# Designing an antibody Fv against a Micrococcus luteus sensor histidine kinase

Target sequence: MDLPARLDEFEARLHAAGFAVERSLTELEELPRSLELTVLRVVQESVTNILKHAPRRGTVRLTSELEGADRLVLCIASPMDEGEPRRDRVVVAMASGFGLAGMRERVAVFGGTLMAGPLGGCWVVRAELPLR

Starting Fv, numbered sequentially along each chain: VH: QVQLQQSDAELVKPGASVKISCKASGYTFTLFNMHWVKQKPEQGLEWIGYINPYSGNTKYNEKFKGKATLTADKSSSTAYMQLNSLTSEDSAVYFCKMGVSRYWGQGTTLTVSS VL: DIVMTQSQKFMSTSLGNRVSVTCKASQNIRIRVAWFQQKPGQSPKTLIYSASYRHSGVPDRFTGSGSGTDFTLTINNVQSEDLAEYFCQQYYSYPLTFGGGTKLEIK

A model of the two together, with the target as the first chain:
Amino acid sequence: MDLPARLDEFEARLHAAGFAVERSLTELEELPRSLELTVLRVVQESVTNILKHAPRRGTVRLTSELEGADRLVLCIASPMDEGEPRRDRVVVAMASGFGLAGMRERVAVFGGTLMAGPLGGCWVVRAELPLR
Amino acid sequence: QVQLQQSDAELVKPGASVKISCKASGYTFTLFNMHWVKQKPEQGLEWIGYINPYSGNTKYNEKFKGKATLTADKSSSTAYMQLNSLTSEDSAVYFCKMGVSRYWGQGTTLTVSS
Amino acid sequence: DIVMTQSQKFMSTSLGNRVSVTCKASQNIRIRVAWFQQKPGQSPKTLIYSASYRHSGVPDRFTGSGSGTDFTLTINNVQSEDLAEYFCQQYYSYPLTFGGGTKLEIK
Repeated sequence: MDLPARLDEFEARLHAAGFAVERSLTELEELPRSLELTVLRVVQESVTNILKHAPRRGTVRLTSELEGADRLVLCIASPMDEGEPRRDRVVVAMASGFGLAGMRERVAVFGGTLMAGPLGGCWVVRAELPLR
Repeated sequence: QVQLQQSDAELVKPGASVKISCKASGYTFTLFNMHWVKQKPEQGLEWIGYINPYSGNTKYNEKFKGKATLTADKSSSTAYMQLNSLTSEDSAVYFCKMGVSRYWGQGTTLTVSS
Repeated sequence: DIVMTQSQKFMSTSLGNRVSVTCKASQNIRIRVAWFQQKPGQSPKTLIYSASYRHSGVPDRFTGSGSGTDFTLTINNVQSEDLAEYFCQQYYSYPLTFGGGTKLEIK
């Protein structure tokens, strides 16, 4: 599997939908295959939710980095309109997405954690994955 | 609209330290890395490093390790770069930049002169 | 470190013309390139990211193209306000690195 190419495809889909994309992905080279697939699935489910529910303006942020020597942190932030009457509906829709529970279980298999919720006018998915 | 307001120009003597600030507005400060870039007159641009304002994690260009220290204050939405042990080679314009390819501050001119 | 090379340091053109500024990466960087415009005495302004996507507010006469190692910024219908220096930057891997710049003059 070519993870960089798959991530480029998701970026292109976000651009086609009207989002700008900020991408700063590090420490994804030479991942064990199971972690590589997990990263892909977390990004895939997050992008699917963004395309379904987020306002189609603003910037989607995709980042990854090491925390300490032993955890990969993957973060996906997407816009929510501050002050929009339907902001509560976007938060509820994204929180109730079927894939979120599955993503938590998948991440937990590796001893990791996944948090998702509103932060400063954005919806944020943050996965922490132990390295082997 | 995104704005990055940097502190005023500095004139300092060799051996001193300075701390340049970058105050962010118009976006959620903790969601984007803050990058710092050096530009000497009639020369190219050099990436110094970034800070992740959410976690405090930093990454530095090896050329600037020991020279630059990056910090951020979430409560004031302000990023800082401290430059130590200044020499004439540190005279430059320094920019903060939101993200790898997004918005630039107006620049802070540092002049190191005896 | 990835070296970004802008082989043309100076270019001169006339109003209304098309110009192309080139940038070559020392290795395959896919589409991880941005283009900046810096007018005299000003900070850089982002024009293009991900090789071909215009930043908000950038006129559509600026287009970016390329992938892999060879990248081009094209300015159609050059205007007097396009007098500037143009830089490419890669963000495929750290440290981030910039091209040496191309100064555009308008006759």

All structures and binding effects described here come from computer prediction, not from laboratory measurement.

## The heavy-chain loops and their neighbors

Does heavy-chain Leu31→Asp undermine the binding prospects of the parent sequence (the best design so far)?

Prediction: Yes, it undermines them. The change puts a negative charge in place of a hydrophobic side chain in CDR-H1. Neither version settles into a reliable pose, so contacts cannot explain the loss.

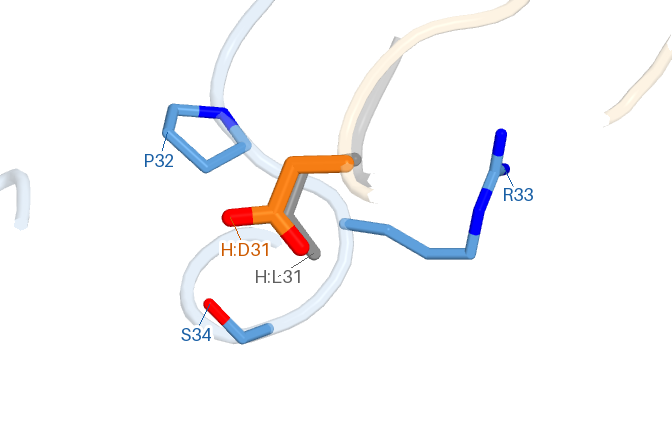
Heavy-chain Leu31→Asp with target Pro32, Arg33 and Ser34, showing the old side chain in gray, the new in orange and target residues in blue. Throughout, dashed lines are the polar contacts of just the one model drawn; the text follows the consensus of the predictions, so the two can differ.

Is the mutant with heavy-chain Phe32→Tyr and light-chain His55→Gln worth pursuing?

Prediction: Yes, it binds far better and becomes the parent sequence. A credible pose emerges, with Tyr32 of CDR-H1 resting against target Glu22 and Arg61. Tyrosine keeps the ring and adds a hydroxyl, which may suit these charged neighbors. Gln55, in CDR-L2, makes no lasting contact, but neither change is tested alone, so credit stays with the pair.

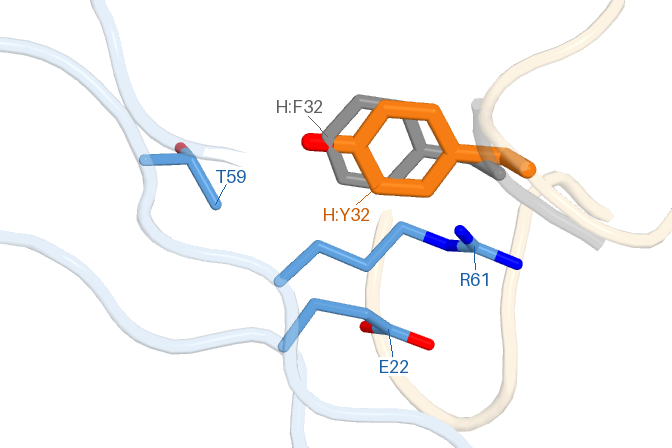
Heavy-chain Phe32→Tyr with target Glu22, Thr59 and Arg61.

Is the interaction likely to be reinforced by heavy-chain Asn52→Arg?

Prediction: No, it is likely to be severely weakened. Asn52, in CDR-H2, lies against target Glu65 and hydrogen-bonds to it. Arginine offers a complementary charge, yet the mutant has no dependable pose. Its long side chain may not fit where the short amide does.

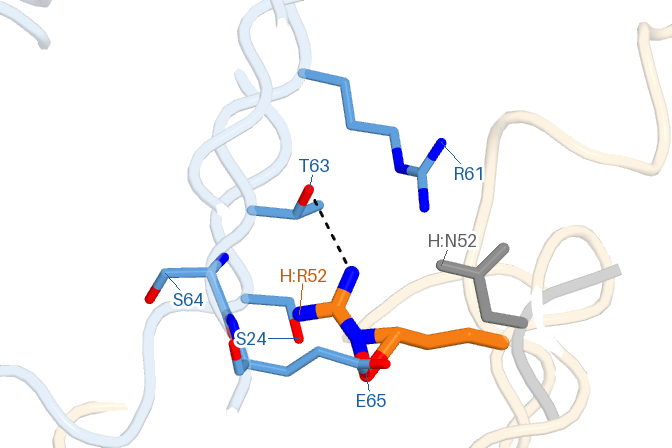
Heavy-chain Asn52→Arg with target Arg61, Thr63 and Glu65.

Do heavy-chain Tyr32→Asp and Val100→Asn give better affinity than the parent sequence has?

Prediction: No, much poorer affinity. The binder shifts position. Asp32 gives up tyrosine's packing on target Glu22 and Arg61, forming a salt bridge with Arg126 but approaching the like-charged Glu67. In CDR-H3, Val100 touches target Ser24 and bonds to Glu22 through its backbone, whereas Asn100 only grazes Leu66 and Glu67. Heavy-chain Thr28 and Leu31 also lose their hydrogen bonds to target Gly120 and Arg61.

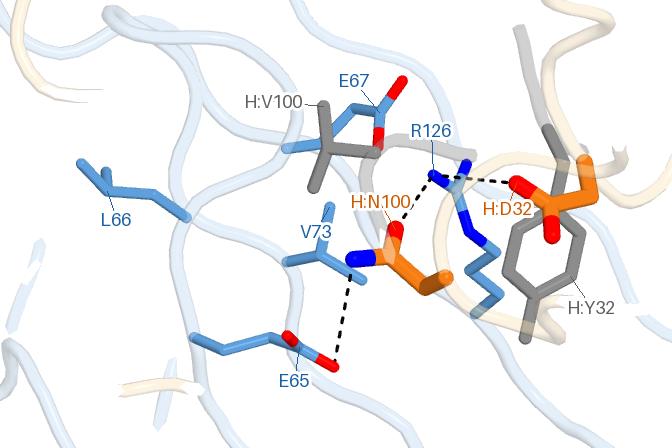
Heavy-chain Tyr32→Asp and Val100→Asn with target Glu65, Leu66, Glu67 and Arg126.

## The heavy-chain and light-chain sides of the interface

Do heavy-chain Tyr54→Trp and Arg102→Asn, with light-chain Tyr91→Glu and Tyr92→His, undermine what the parent sequence does well?

Prediction: Yes, they weaken binding. In CDR-H2, the bulkier Trp54 only brushes target Arg126, against which tyrosine packs. In CDR-H3, Asn102 loses arginine's contact with target Glu22 and its hydrogen bond to Thr59. In CDR-L3, Glu91 loses a faint contact, while His92 stays as peripheral as before. Light-chain Arg32 gains a salt bridge to target Asp8, but light-chain Arg30 nears the like-charged Arg23. No single change can be blamed.

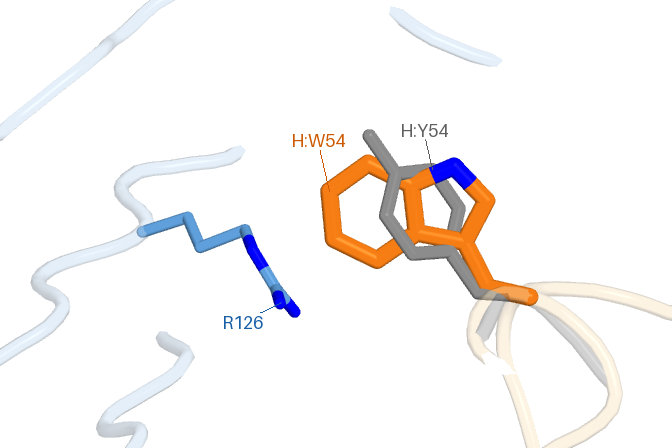
Heavy-chain Tyr54→Trp with target Arg126.

Is the light-chain Tyr94→Val mutant worth pursuing?

Prediction: No, it binds worse. This CDR-L3 tyrosine leans on target Thr26, and valine seems too short to reach. Heavy-chain contacts also rearrange: Ser55 gains a hydrogen bond to target Glu65, but Tyr50 loses its own, and packing on target Glu67 and Ser24 is lost.

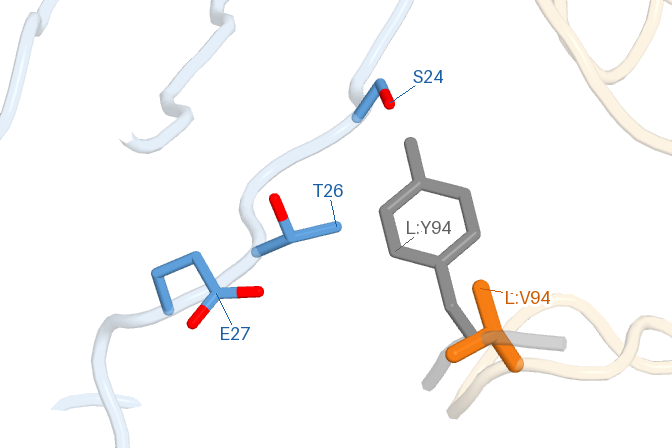
Light-chain Tyr94→Val with target Ser24, Thr26 and Glu27.

Are heavy-chain Tyr54→Ile and light-chain Ile31→Tyr likely to reinforce the interaction?

Prediction: No, they are likely to undermine it badly, leaving no reliable pose. In the parent sequence, Tyr54 meets target Arg126 and Ile31, in CDR-L1, meets target Asp8. Removing a flat ring from beside the arginine could be costly, as could adding bulk beside the aspartate.

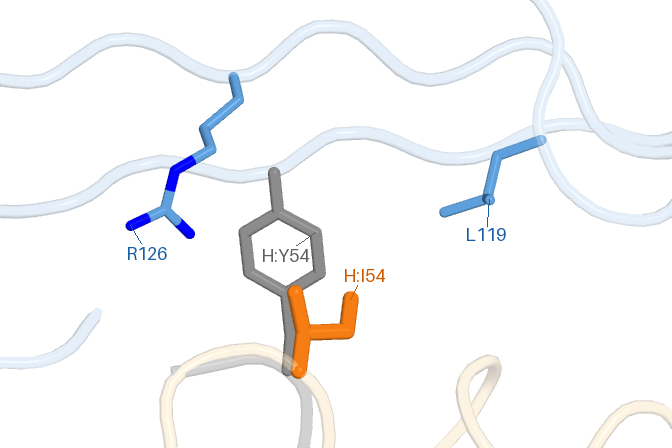
Heavy-chain Tyr54→Ile with target Leu119 and Arg126.

## The light-chain loops

Does light-chain Arg32→Gln give better affinity than the parent sequence has?

Prediction: Yes, better affinity, and this mutant becomes the parent sequence. Arg32, in CDR-L1, sits close to target Arg23, pairing two positive charges. Neutral glutamine probably relieves that repulsion, and it packs against Arg23 and hydrogen-bonds to it. Light-chain Arg30 also gains contact with target Asp8, although heavy-chain Tyr50 loses its bond to Glu65.

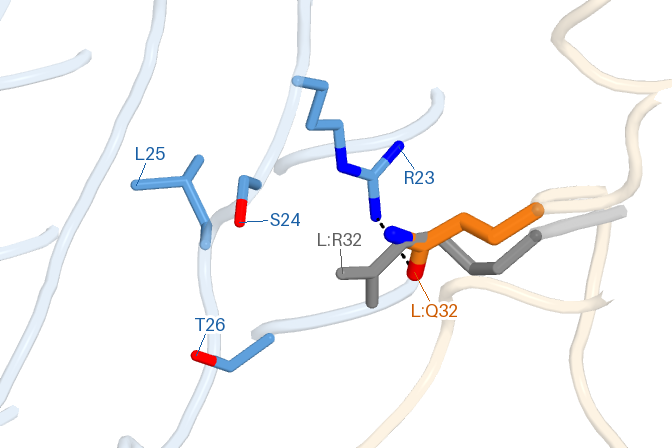
Light-chain Arg32→Gln with target Arg23, Ser24 and Thr26.

Does light-chain Tyr92→Arg undermine what the parent sequence does well?

Prediction: No, it keeps pace, and the parent sequence stays. Tyrosine skims target Pro4, Thr26 and Glu29, while arginine forms a salt bridge with Glu29. The ion pair brings no clear gain, perhaps because water competes for both charges.

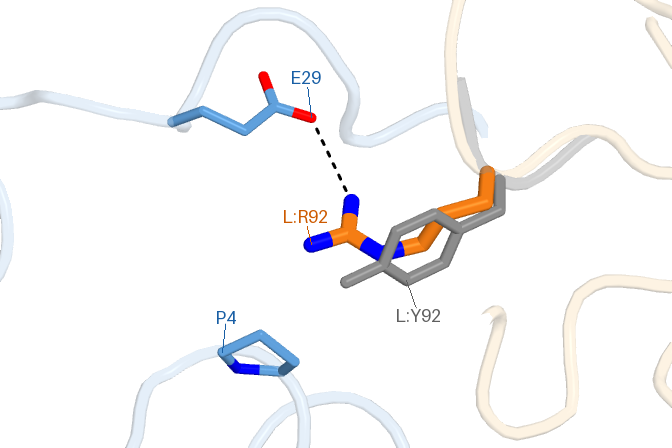
Light-chain Tyr92→Arg with target Pro4 and Glu29.

## Around the CDR1 and CDR3 loops

Is the mutant with heavy-chain Leu31→Phe, Gly99→Ser and Ser101→Leu, plus light-chain Tyr91→Phe, worth pursuing?

Prediction: No, it binds far worse, with no trustworthy pose. Leu31 normally nestles against target Leu119 and Cys122 and bonds to Arg61 through its backbone. Gly99 and Ser101, in CDR-H3, lightly touch target Glu22, and Tyr91 grazes target Arg23 and Thr26. All three heavy-chain changes add bulk, so crowding is plausible, though the cause is not isolated.

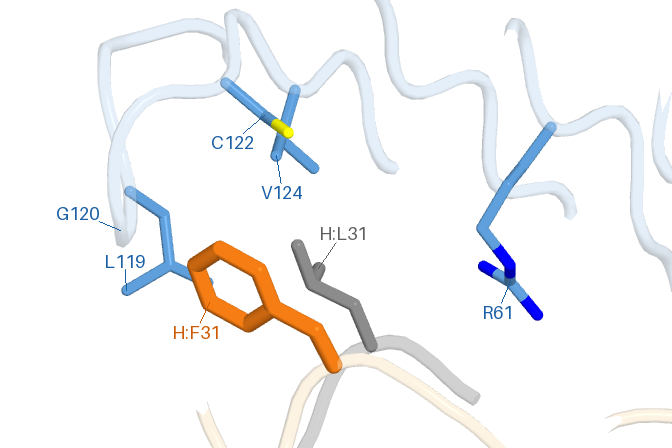
Heavy-chain Leu31→Phe with target Arg61, Leu119 and Cys122.

Is the interaction likely to be reinforced by light-chain Ile29→Val?

Prediction: No, it is likely left as is, and the change is not kept. Neither residue at this CDR-L1 position makes steady contact with the target, which probably explains why trimming one carbon matters little.

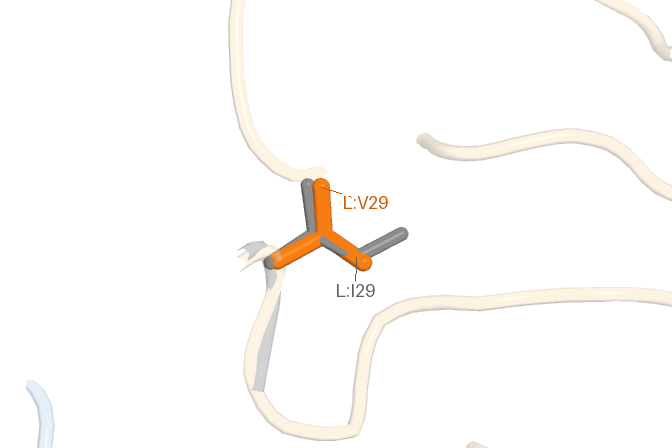
Light-chain Ile29→Val, with no target residue close enough to draw.

Do heavy-chain Arg102→Gln and light-chain Tyr92→Arg give better affinity than the parent sequence has?

Prediction: No, about equal affinity, so neither is carried forward here. Gln102 replaces arginine's glancing contacts around target Glu22 with a hydrogen bond to it, and Arg92 again pairs with target Glu29. Heavy-chain Tyr50 regains its bond to target Glu65, while light-chain Gln32 loses its bond to Arg23. Since Tyr92→Arg alone is also neutral, position 102 appears not to need a charge.

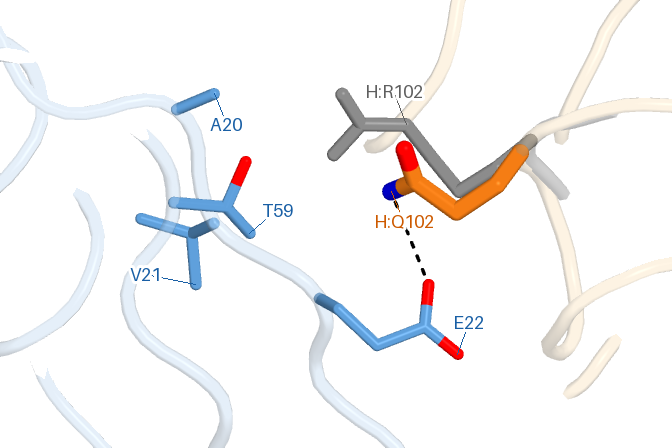
Heavy-chain Arg102→Gln with target Ala20, Val21, Glu22 and Thr59.

## The heavy-chain loops and CDR-L3

Do heavy-chain Tyr50→Leu and Asn57→Lys undermine what the parent sequence does well?

Prediction: Yes, severely. In CDR-H2, Leu50 loses tyrosine's light touch on target Glu65. Lys57 still lies against target Glu67 but lacks asparagine's hydrogen bonds to Glu65 and the Leu66 backbone. Light-chain Tyr94 also loses a bond to target Ser24, though light-chain Tyr92 gains one to Glu29. As with Asn52→Arg, positive charge seems a poor substitute for a well-placed amide, but Leu50 may share the blame.

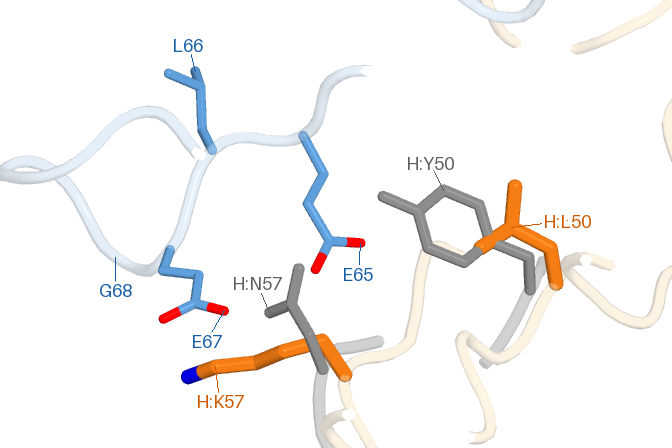
Heavy-chain Tyr50→Leu and Asn57→Lys with target Glu65, Leu66 and Glu67.

Is the mutant with heavy-chain Thr30→Ile, Asn33→His and Ser101→Thr, plus light-chain Tyr92→Arg, worth pursuing?

Prediction: Yes, it binds better, and all four changes are kept. In CDR-H1, hydrophobic Ile30 packs against target Leu119, which threonine only brushes, and His33 preserves asparagine's hydrogen bond to Glu65. Thr101 turns a faint contact with target Glu22 into a hydrogen bond, and Arg92 pairs with Glu29. Heavy-chain Tyr50 and Arg102 gain bonds to target Glu65 and the Val21 backbone, respectively, while light-chain Gln32 loses its bond to Arg23. Arg92 alone is neutral, so the gain probably involves the heavy-chain changes, whose contributions cannot be separated.

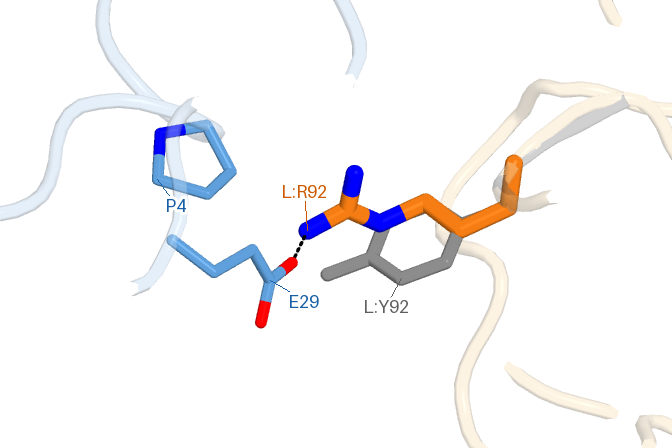
Light-chain Tyr92→Arg with target Pro4 and Glu29.

## What this target wants from a binder

That last mutant is the best design overall, with a confidently modelled interface and far better predicted binding than the starting Fv.

Final sequence: VH: QVQLQQSDAELVKPGASVKISCKASGYTFILYHMHWVKQKPEQGLEWIGYINPYSGNTKYNEKFKGKATLTADKSSSTAYMQLNSLTSEDSAVYFCKMGVTRYWGQGTTLTVSS VL: DIVMTQSQKFMSTSLGNRVSVTCKASQNIRIQVAWFQQKPGQSPKTLIYSASYRQSGVPDRFTGSGSGTDFTLTINNVQSEDLAEYFCQQYRSYPLTFGGGTKLEIK

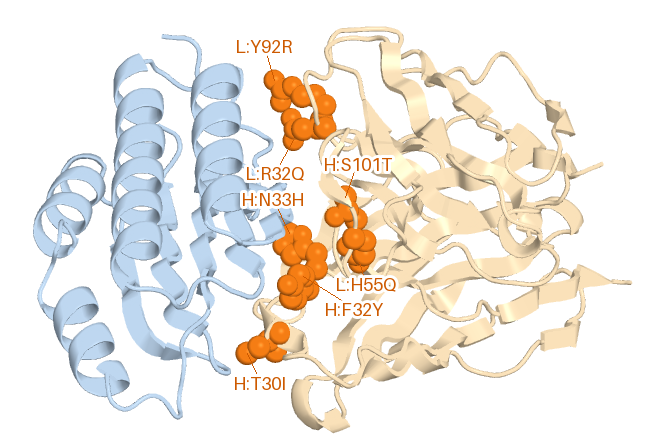
The final complex, with the target pale blue, the binder pale orange and side chains that differ from the start as orange spheres.

On the heavy chain, the predictions favor hydrophobic Ile30 and Leu31 against target Leu119, and tyrosines at 32 and 54 against target Arg61 and Arg126. They favor mostly uncharged hydrogen-bond donors around the target's glutamates: heavy-chain His33, Tyr50, Asn52 and Asn57 at Glu65, and Thr101 and the Val100 backbone at Glu22.

On the light chain, they favor neutral Gln32 beside target Arg23, and Tyr94 reaching target Ser24 and Thr26. Light-chain Arg30 and Ile31 meet target Asp8, while Tyr49, Ser50 and Tyr53 cover target Glu11 and His15, although none of these five is tested alone.

The predictions argue against a positive charge at light-chain 32, a short side chain at light-chain 94 and arginine at heavy-chain 52. Less certainly, they discourage replacing heavy-chain Tyr32, Tyr54 or Asn57, or adding much bulk around heavy-chain 31, 99 and 101. An extra salt bridge is not enough by itself to improve predicted binding, and the better designs pair close packing with well-placed hydrogen bonds.